Mutations in a minibinder against Leptospira redoxin

The target was redoxin from Leptospira.

Target sequence: MIRTGELAKDFRFGDLKGNSFMLSDLKGKKIMLSFFRNGACALCNLRIHELIRSFSELKDLIQILAIFESGKEDMLPFVGKQSPPFPLIPDPEAKIFDLYELESSPEKIKNSMNSEAVHEKIREAEQAGFPLRRQEGSNFDRLPAEFLIDENLVIRRVLYSELVGDHFSIEEIRKWISEKS

Starting binder sequence: GEEELEEMLRMIAKLFAKHGLSAEEIRDIFEEFLKPGDPEEEEESAERIKRRLRKRGNSPAIDNFVDIFLFQFMYLKKHFDDEEIERLLRKAAR

A model of the two together, with the target as the first chain:
């Protein structure tokens, strides 16, 4: 598991718009590195929706990178339609997922489906226009994670999700952005 | 295994009953997902049963519990044999 105080592991990525970067090119900015499931995942789309709605508070203070275990063609008709003002990054072979030690766990997915908190998020997602959908060939057992990375590429906060839909709250992100590195 | 599958189905049926679904409504939901045909139409099955239950005057809260069962059904399809799932759902629907 990745720990606070470690340097963020560098990687090259491309986004849905065809831009290419190294993570290290973002040195000097606070970064939220968010790992999701597949591009059709209802709770993942709910999170992206939440980040879009909060973006005016965050836009000049943090770089959000949203990594999906899906190819571009599988993302465009779902999460891609939301057109977020931050990069959506396909990682269909899970190379960046593996670099950051993301978990796949049938047991934690089972716990998620039996969690009242997750049931509420399913309702919220449906109301926001993101119904449950199965994406053929996707890794159903993928758990998300989020990392808050400072201006020196040092990891300051780590959340490996125990349930689908676990994320840093907007309040937590806002508080962290206000901290000096 | 089959014991885990049966436990999961029992748990969601109890959840539906706790939130005001009748045994008839629970059976209707299970039977909707048991219809022969393309198993990749789970989302369509969920939408059909929601529409039918709304026509009967059921509250909007029932939609959420149909969606919870859809999530469980997706897990079942990932981790269990189609024949195991169909057998147990057919037993539960009787």
């Amino acid at each position: 598991m990745i720990r606070t105080g470690e340097l963020a592991k560098d990687f090259r990525f491309g986004d849905l718009k065809g831009n290419s970067f190294m993570l290290s090119d973002l040195k000097g900015k606070k970064i939220m590195l968010s790992f999701f499931r597949n591009g059709a995942c209802a709770l993942c789309n709910l999170r992206i929706h939440e980040l879009i709605r909060s973006f005016s508070e965050l836009k000049d203070l943090i770089q959000i990178l949203a990594i999906f275990e899906s190819g571009k063609e599988d993302m465009l008709p779902f999460v891609g339609k939301q057109s977020p003002p931050f990069p959506l990054i396909p990682d269909p072979e899970a190379k960046i997922f593996d670099l950051y030690e993301l978990e796949s766990s049938p047991e934690k997915i089972k716990n998620s489906m039996n969690s009242e908190a997750v049931h509420e998020k399913i309702r919220e997602a449906e109301q926001a226009g993101f119904p449950l959908r199965r994406q053929e060939g996707s890794n159903f057992d993928r758990l998300p994670a989020e990392f808050l990375i400072d201006e020196n590429l040092v990891i300051r906060r780590v959340l490996y999700s125990e349930l689908v839909g676990d994320h840093f709250s907007i309040e937590e992100i806002r508080k962290w952005i206000s901290e000096k590195s | 295994g089959e014991e885990e599958l049966e436990e999961m189905l029992r748990m969601i049926a109890k959840l539906f009953a706790k939130h005001g679904l009748s045994a008839e409504e629970i059976r209707d939901i299970f039977e909707e997902f048991l219809k022969p045909g393309d198993p990749e139409e789970e989302e369509e099955s969920a939408e059909r049963i929601k529409r039918r239950l709304r026509k009967r005057g059921n509250s909007p809260a029932i939609d959420n519990f149909v969606d919870i069962f859809l999530f469980q059904f997706m897990y079942l399809k990932k981790h269990f044999d189609d024949e195991e799932i169909e057998r147990l759902l057919r037993k539960a629907a009787r």

All structures and binding outcomes here were computational predictions, and none was measured.

The first variant, L70Q with Y75F, ranked about level with the starting design and was set aside. Both mutations lay in the binder's fourth helix. Gln70 touched target Leu132 as leucine had, while Phe75 kept the tyrosine's contacts with target Pro106, Ile109, Lys110, Met113 and Phe140. This largely nonpolar patch apparently did not need the hydroxyl.

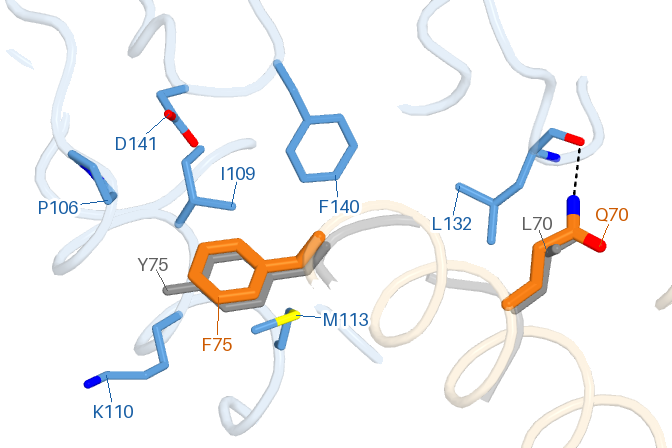
Y75F and L70Q near target Ile109, Met113, Leu132 and Phe140, with old side chains gray, new ones orange and target residues blue. In every panel, a dashed line is a polar contact in that particular model; a bond that most other predictions lack is treated as absent in the text.

Y75F paired with K78S was predicted to bind far more tightly and became the working design. Phe75 held the same patch, Ser78 touched target Phe140 as lysine had, and binder Lys77 now reached target Arg134. Removing a long, positive side chain beside Phe140 may have eased the fit, though neither mutation was tested alone.

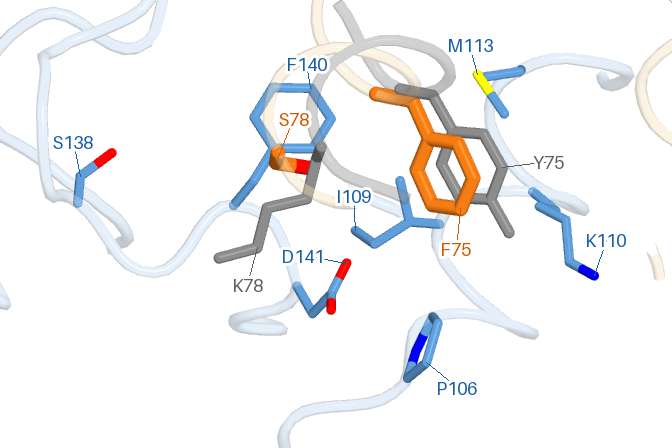
Y75F and K78S near target Pro106, Met113, Phe140 and Asp141.

With M11D and N64L, computed binding went up again, and both were carried forward. Position 11, in the first helix, had no steady target contact before or after. In the fourth helix, Asn64 had only grazed target Arg123, whereas Leu64 lay against target His119 and Ile122. That added nonpolar contact was the likelier, though unproven, source of the gain.

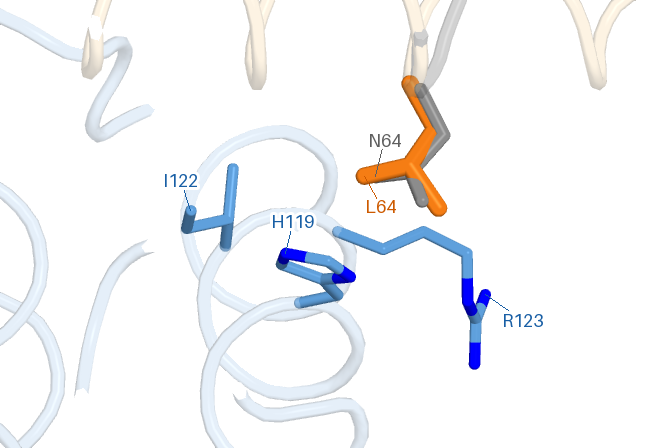
N64L beside target His119, Ile122 and Arg123.

D67K and I68S, neighbors in the fourth helix, made a variant expected to be a much weaker binder. Lys67 replaced an aspartate close to target Glu126 and formed a salt bridge with it. Ser68, however, scarcely reached target His119, where isoleucine had rested, and binder Met8 lost target Met113. The lost packing may have outweighed the better charge pairing.

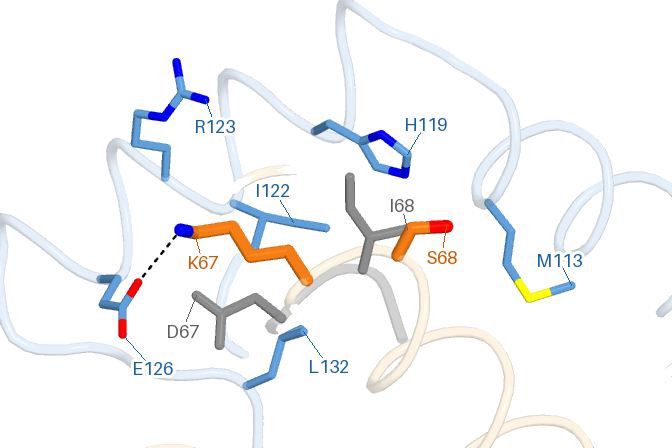
D67K and I68S near target His119, Ile122, Arg123 and Glu126.

L64W with F71E ranked far worse, and the binder could not be placed reliably on the target. Leu64 had touched target His119 and Ile122, while Phe71, mid-interface, had contacted target Ile109, Ser112, Met113, Ile122 and Phe140. A charge in that hydrophobic hollow was probably costly, although the bulky tryptophan could also have contributed.

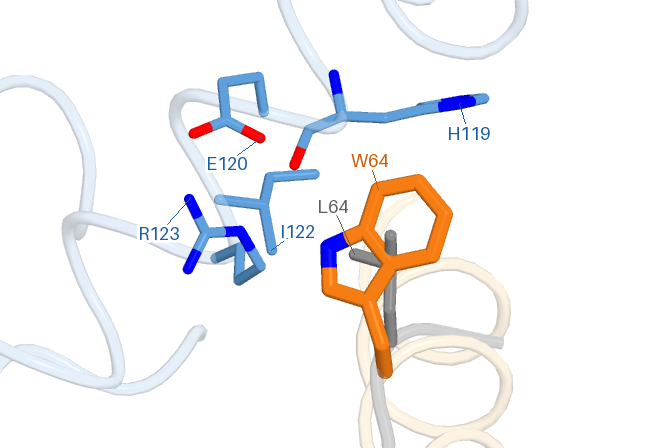
L64W, laid onto the earlier design's pose, near target His119, Ile122 and Arg123.

Predicted affinity also decreased sharply for L64M with H79Y, again without a dependable binding mode. His79, late in the fourth helix, had touched target Pro106 and hydrogen-bonded to target Asp141. The larger tyrosine may have been unable to reproduce that geometry, but the replacement of Leu64 by flexible methionine could not be excluded as a cause.

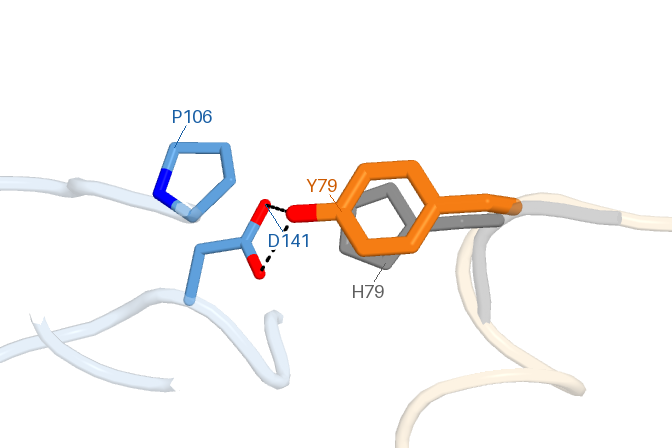
H79Y beside target Pro106 and Asp141.

E43V, in the third helix, was predicted to bind more tightly and joined the working design. Glu43 had formed a salt bridge with target Arg133. Val43 kept touching that arginine and added target Pro131, while binder Glu40 took up the salt bridge. The design thus appeared to gain packing without giving up a charge pair.

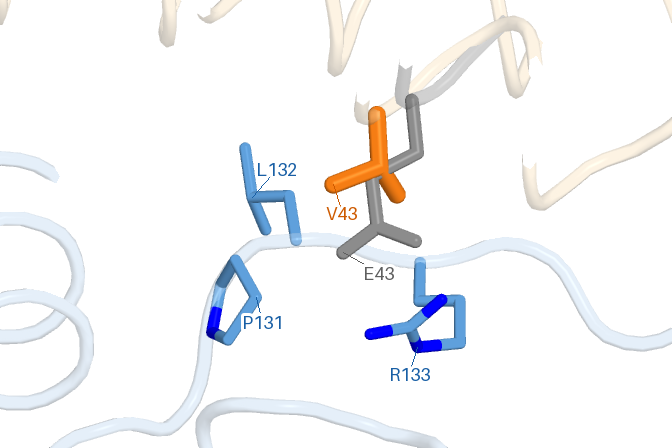
E43V beside target Pro131, Leu132 and Arg133.

Computed binding went down steeply with E42R and S78D. In the third helix, Arg42 gave up the glutamate's salt bridge to target Arg134 and found no steady partner. Asp78 bridged to Arg134 and still touched target Phe140, but sat close to target Asp141. Either the charge reversal or this acidic pairing could have been responsible.

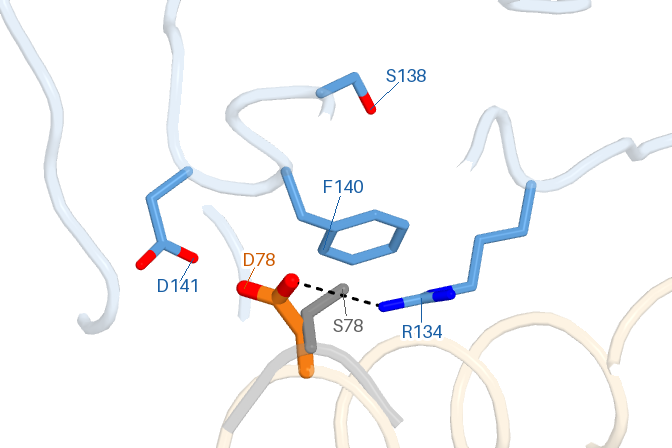
S78D among target Arg134, Phe140 and Asp141.

The variant carrying D67S and K77V ranked far worse. Ser67 hydrogen-bonded to target Glu126 but lost the aspartate's contact with target Ile122. Val77 still touched target Arg134, without the lysine's like charge. Relieving two apparent repulsions therefore did not help. The contacts explained this poorly, though both new residues generally favor helices less.

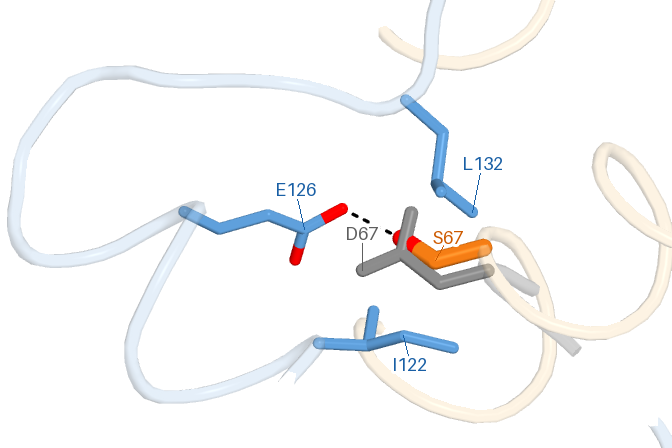
D67S near target Ile122, Glu126 and Leu132.

E32D left predicted affinity essentially unchanged and was not kept. Neither residue at this second-helix position had a steady target contact, and the charge was preserved.

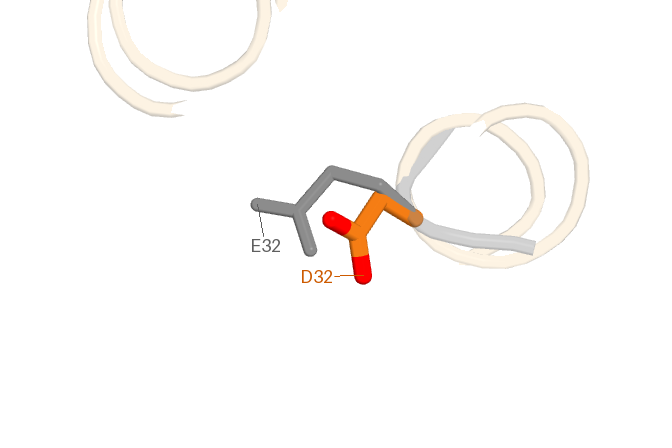
E32D, with no target residue close enough to be drawn.

P39E likewise ranked about the same and was not adopted. At the start of the third helix, Glu39 retained the proline's contacts with target Arg134 and Glu136, adding a salt bridge to the former and a hydrogen bond to the latter's backbone. Repulsion from the Glu136 side chain may have cancelled those gains.

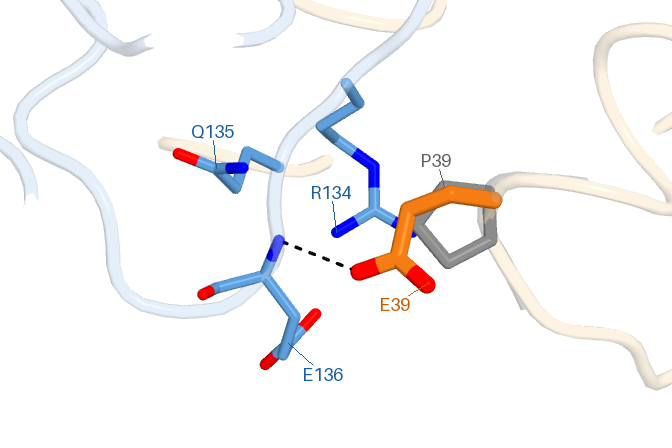
P39E beside target Arg134, Gln135 and Glu136.

L5T with K77S was predicted to bind more weakly. In the first helix, Thr5 lost the leucine's contact with target Lys110, and binder Glu4 stopped resting against that lysine too. Ser77 still touched target Arg134, but binder Met74 lost target Leu132. The shorter side chains seemed to thin the packing at both sites.

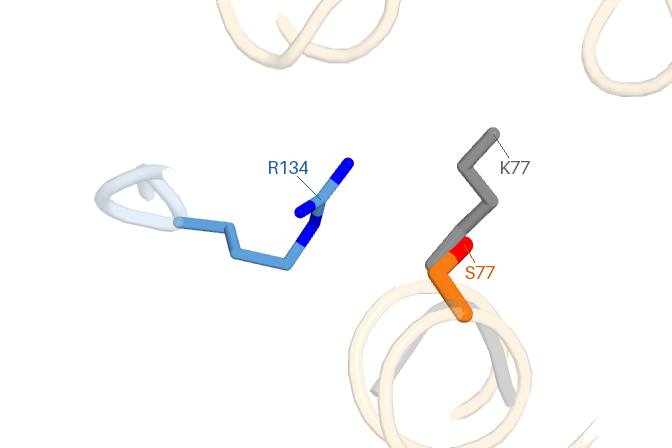
K77S beside target Arg134.

Enlarging two fourth-helix residues through L64F and F75W gave what was expected to be a far weaker binder. Phe64 kept target His119 and added Arg123, while Trp75 lost target Pro106 and retained the rest of its patch. Tryptophan may have been too large for a site that had accommodated tyrosine and phenylalanine, though its effect was not isolated.

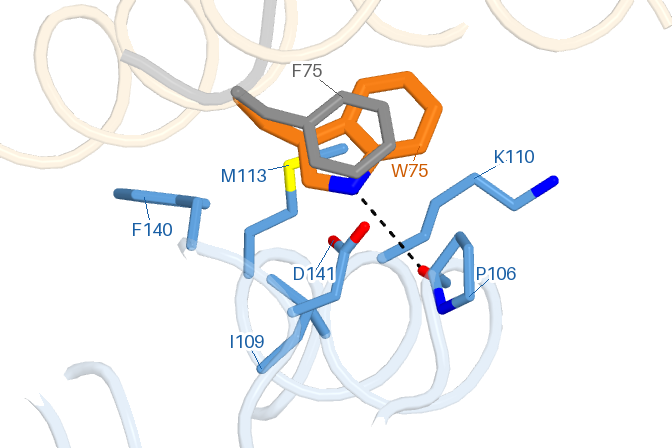
F75W near target Pro106, Ile109, Lys110, Met113 and Phe140.

Predicted affinity decreased greatly with A13K and L89A, in the first and fifth helices. Neither position touched the target steadily before or after, so interface contacts offered no explanation. The mutations may have disturbed the binder's own helix packing.

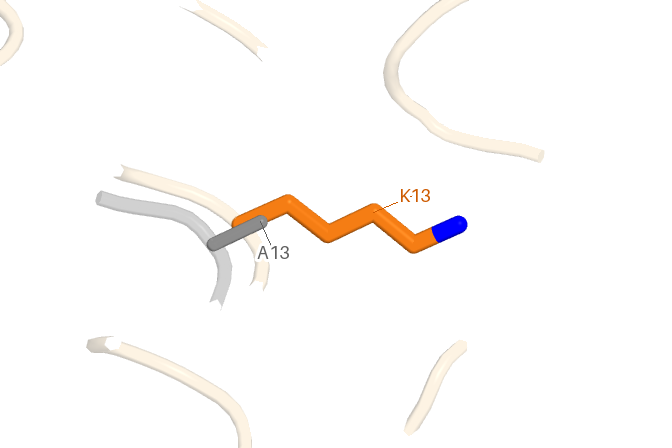
A13K, with no target residue near enough to be drawn.

E40Y with F71N ranked far worse and yielded no trustworthy bound arrangement. It removed both the Glu40 salt bridge to target Arg133 and the ring that lay among target Ser112, Met113, Ile122 and Phe140. This echoed the variant containing F71E, suggesting that the hollow disfavored polar residues, although each had a second mutation.

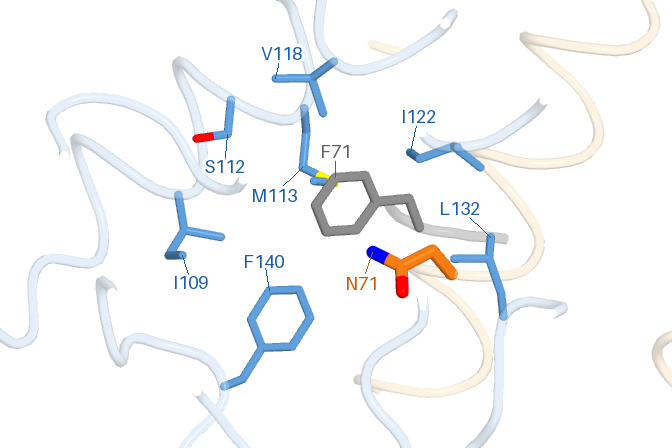
F71N among target Ile109, Ser112, Met113, Ile122 and Phe140.

L70Q on its own was predicted to bind more weakly than the working design. Gln70 still touched target Leu132, but binder Pro39 lost target Arg134 and Glu136. An amide was probably a poorer partner for the target's leucine. In the earlier, level-ranking variant, Y75F or the different background may have masked that cost.

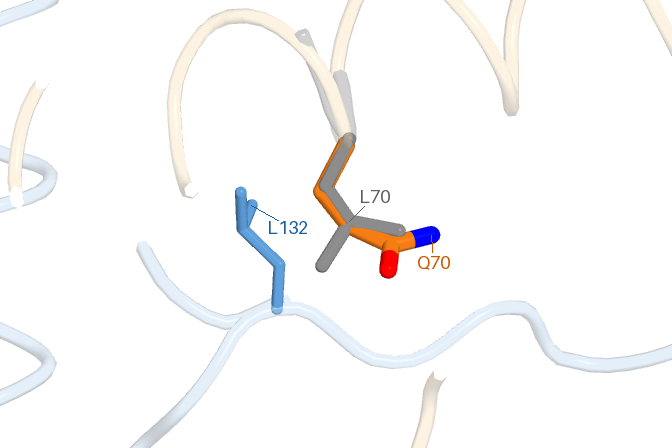
L70Q beside target Leu132.

For I68M with K77E, computed binding went far down. Met68 touched target His119 as isoleucine had, and Glu77 turned a like-charge encounter with target Arg134 into a salt bridge. Binder Pro39 lost target Glu136, but the contacts hardly accounted for so large a drop. A new salt bridge again proved no guarantee of a better ranking.

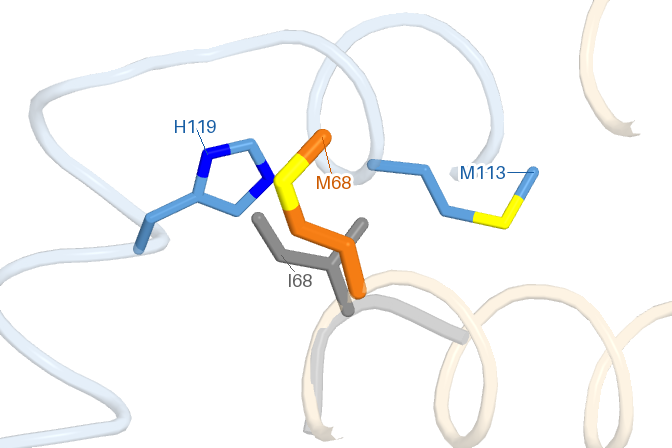
I68M near target Met113 and His119.

V43H brought no appreciable change in predicted affinity, so valine stayed. His43 kept the contacts with target Pro131 and Arg133 and added a hydrogen bond to the arginine. Covering those two residues seemed to matter more than the extra polar bond.

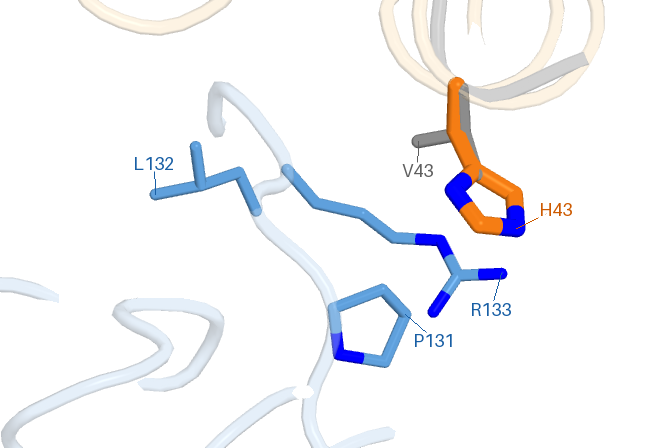
V43H beside target Pro131, Leu132 and Arg133.

The best design overall carried M11D, E43V, N64L, Y75F and K78S. It ranked far better than the starting design, and its interface was predicted with confidence.

Final binder sequence: GEEELEEMLRDIAKLFAKHGLSAEEIRDIFEEFLKPGDPEEEVESAERIKRRLRKRGNSPAIDLFVDIFLFQFMFLKSHFDDEEIERLLRKAAR

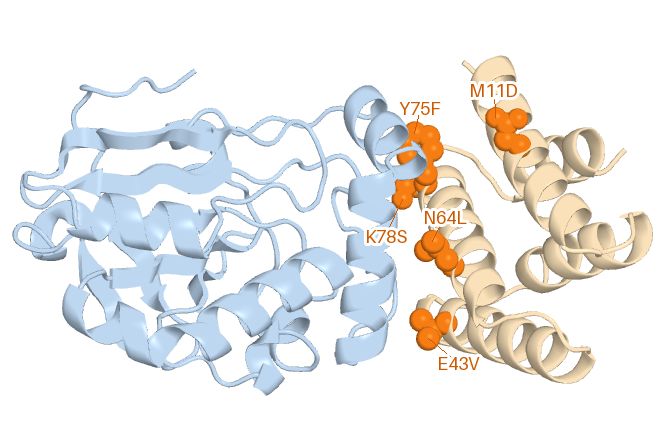
The whole final complex, with the target pale blue, the binder pale orange and side chains that differ from the start as orange spheres.

The predictions favored a largely hydrophobic fourth helix at the center of the interface. Binder Phe71 lay against target Met113, Ile122 and Phe140, and binder Phe75 covered target Pro106, Ile109, Lys110, Met113 and Phe140. Medium-sized nonpolar residues flanked them, with binder Leu64 and Ile68 at target His119 and binder Leu70 and Met74 at target Leu132. The favored design also had a small, neutral Ser78 beside target Phe140, and His79 hydrogen-bonded to target Asp141.

At the rim, the predictions favored valine or histidine at binder position 43, against target Pro131 and Arg133. Binder Glu4, Glu40, Glu42 and Lys50 paired with target Lys110, Arg133, Arg134 and Glu126, respectively, though none of these pairs was tested alone.

The predictions disfavored glutamine at binder position 70 and, on evidence from paired mutations, polar residues at 71, tryptophan at 75, tyrosine at 79 and aspartate at 78. Every variant that replaced binder Leu64, Asp67, Ile68 or Lys77 also ranked worse, even when it relieved a like-charge pairing. Overall, the predictions rewarded well-fitted nonpolar contact more consistently than added salt bridges or hydrogen bonds.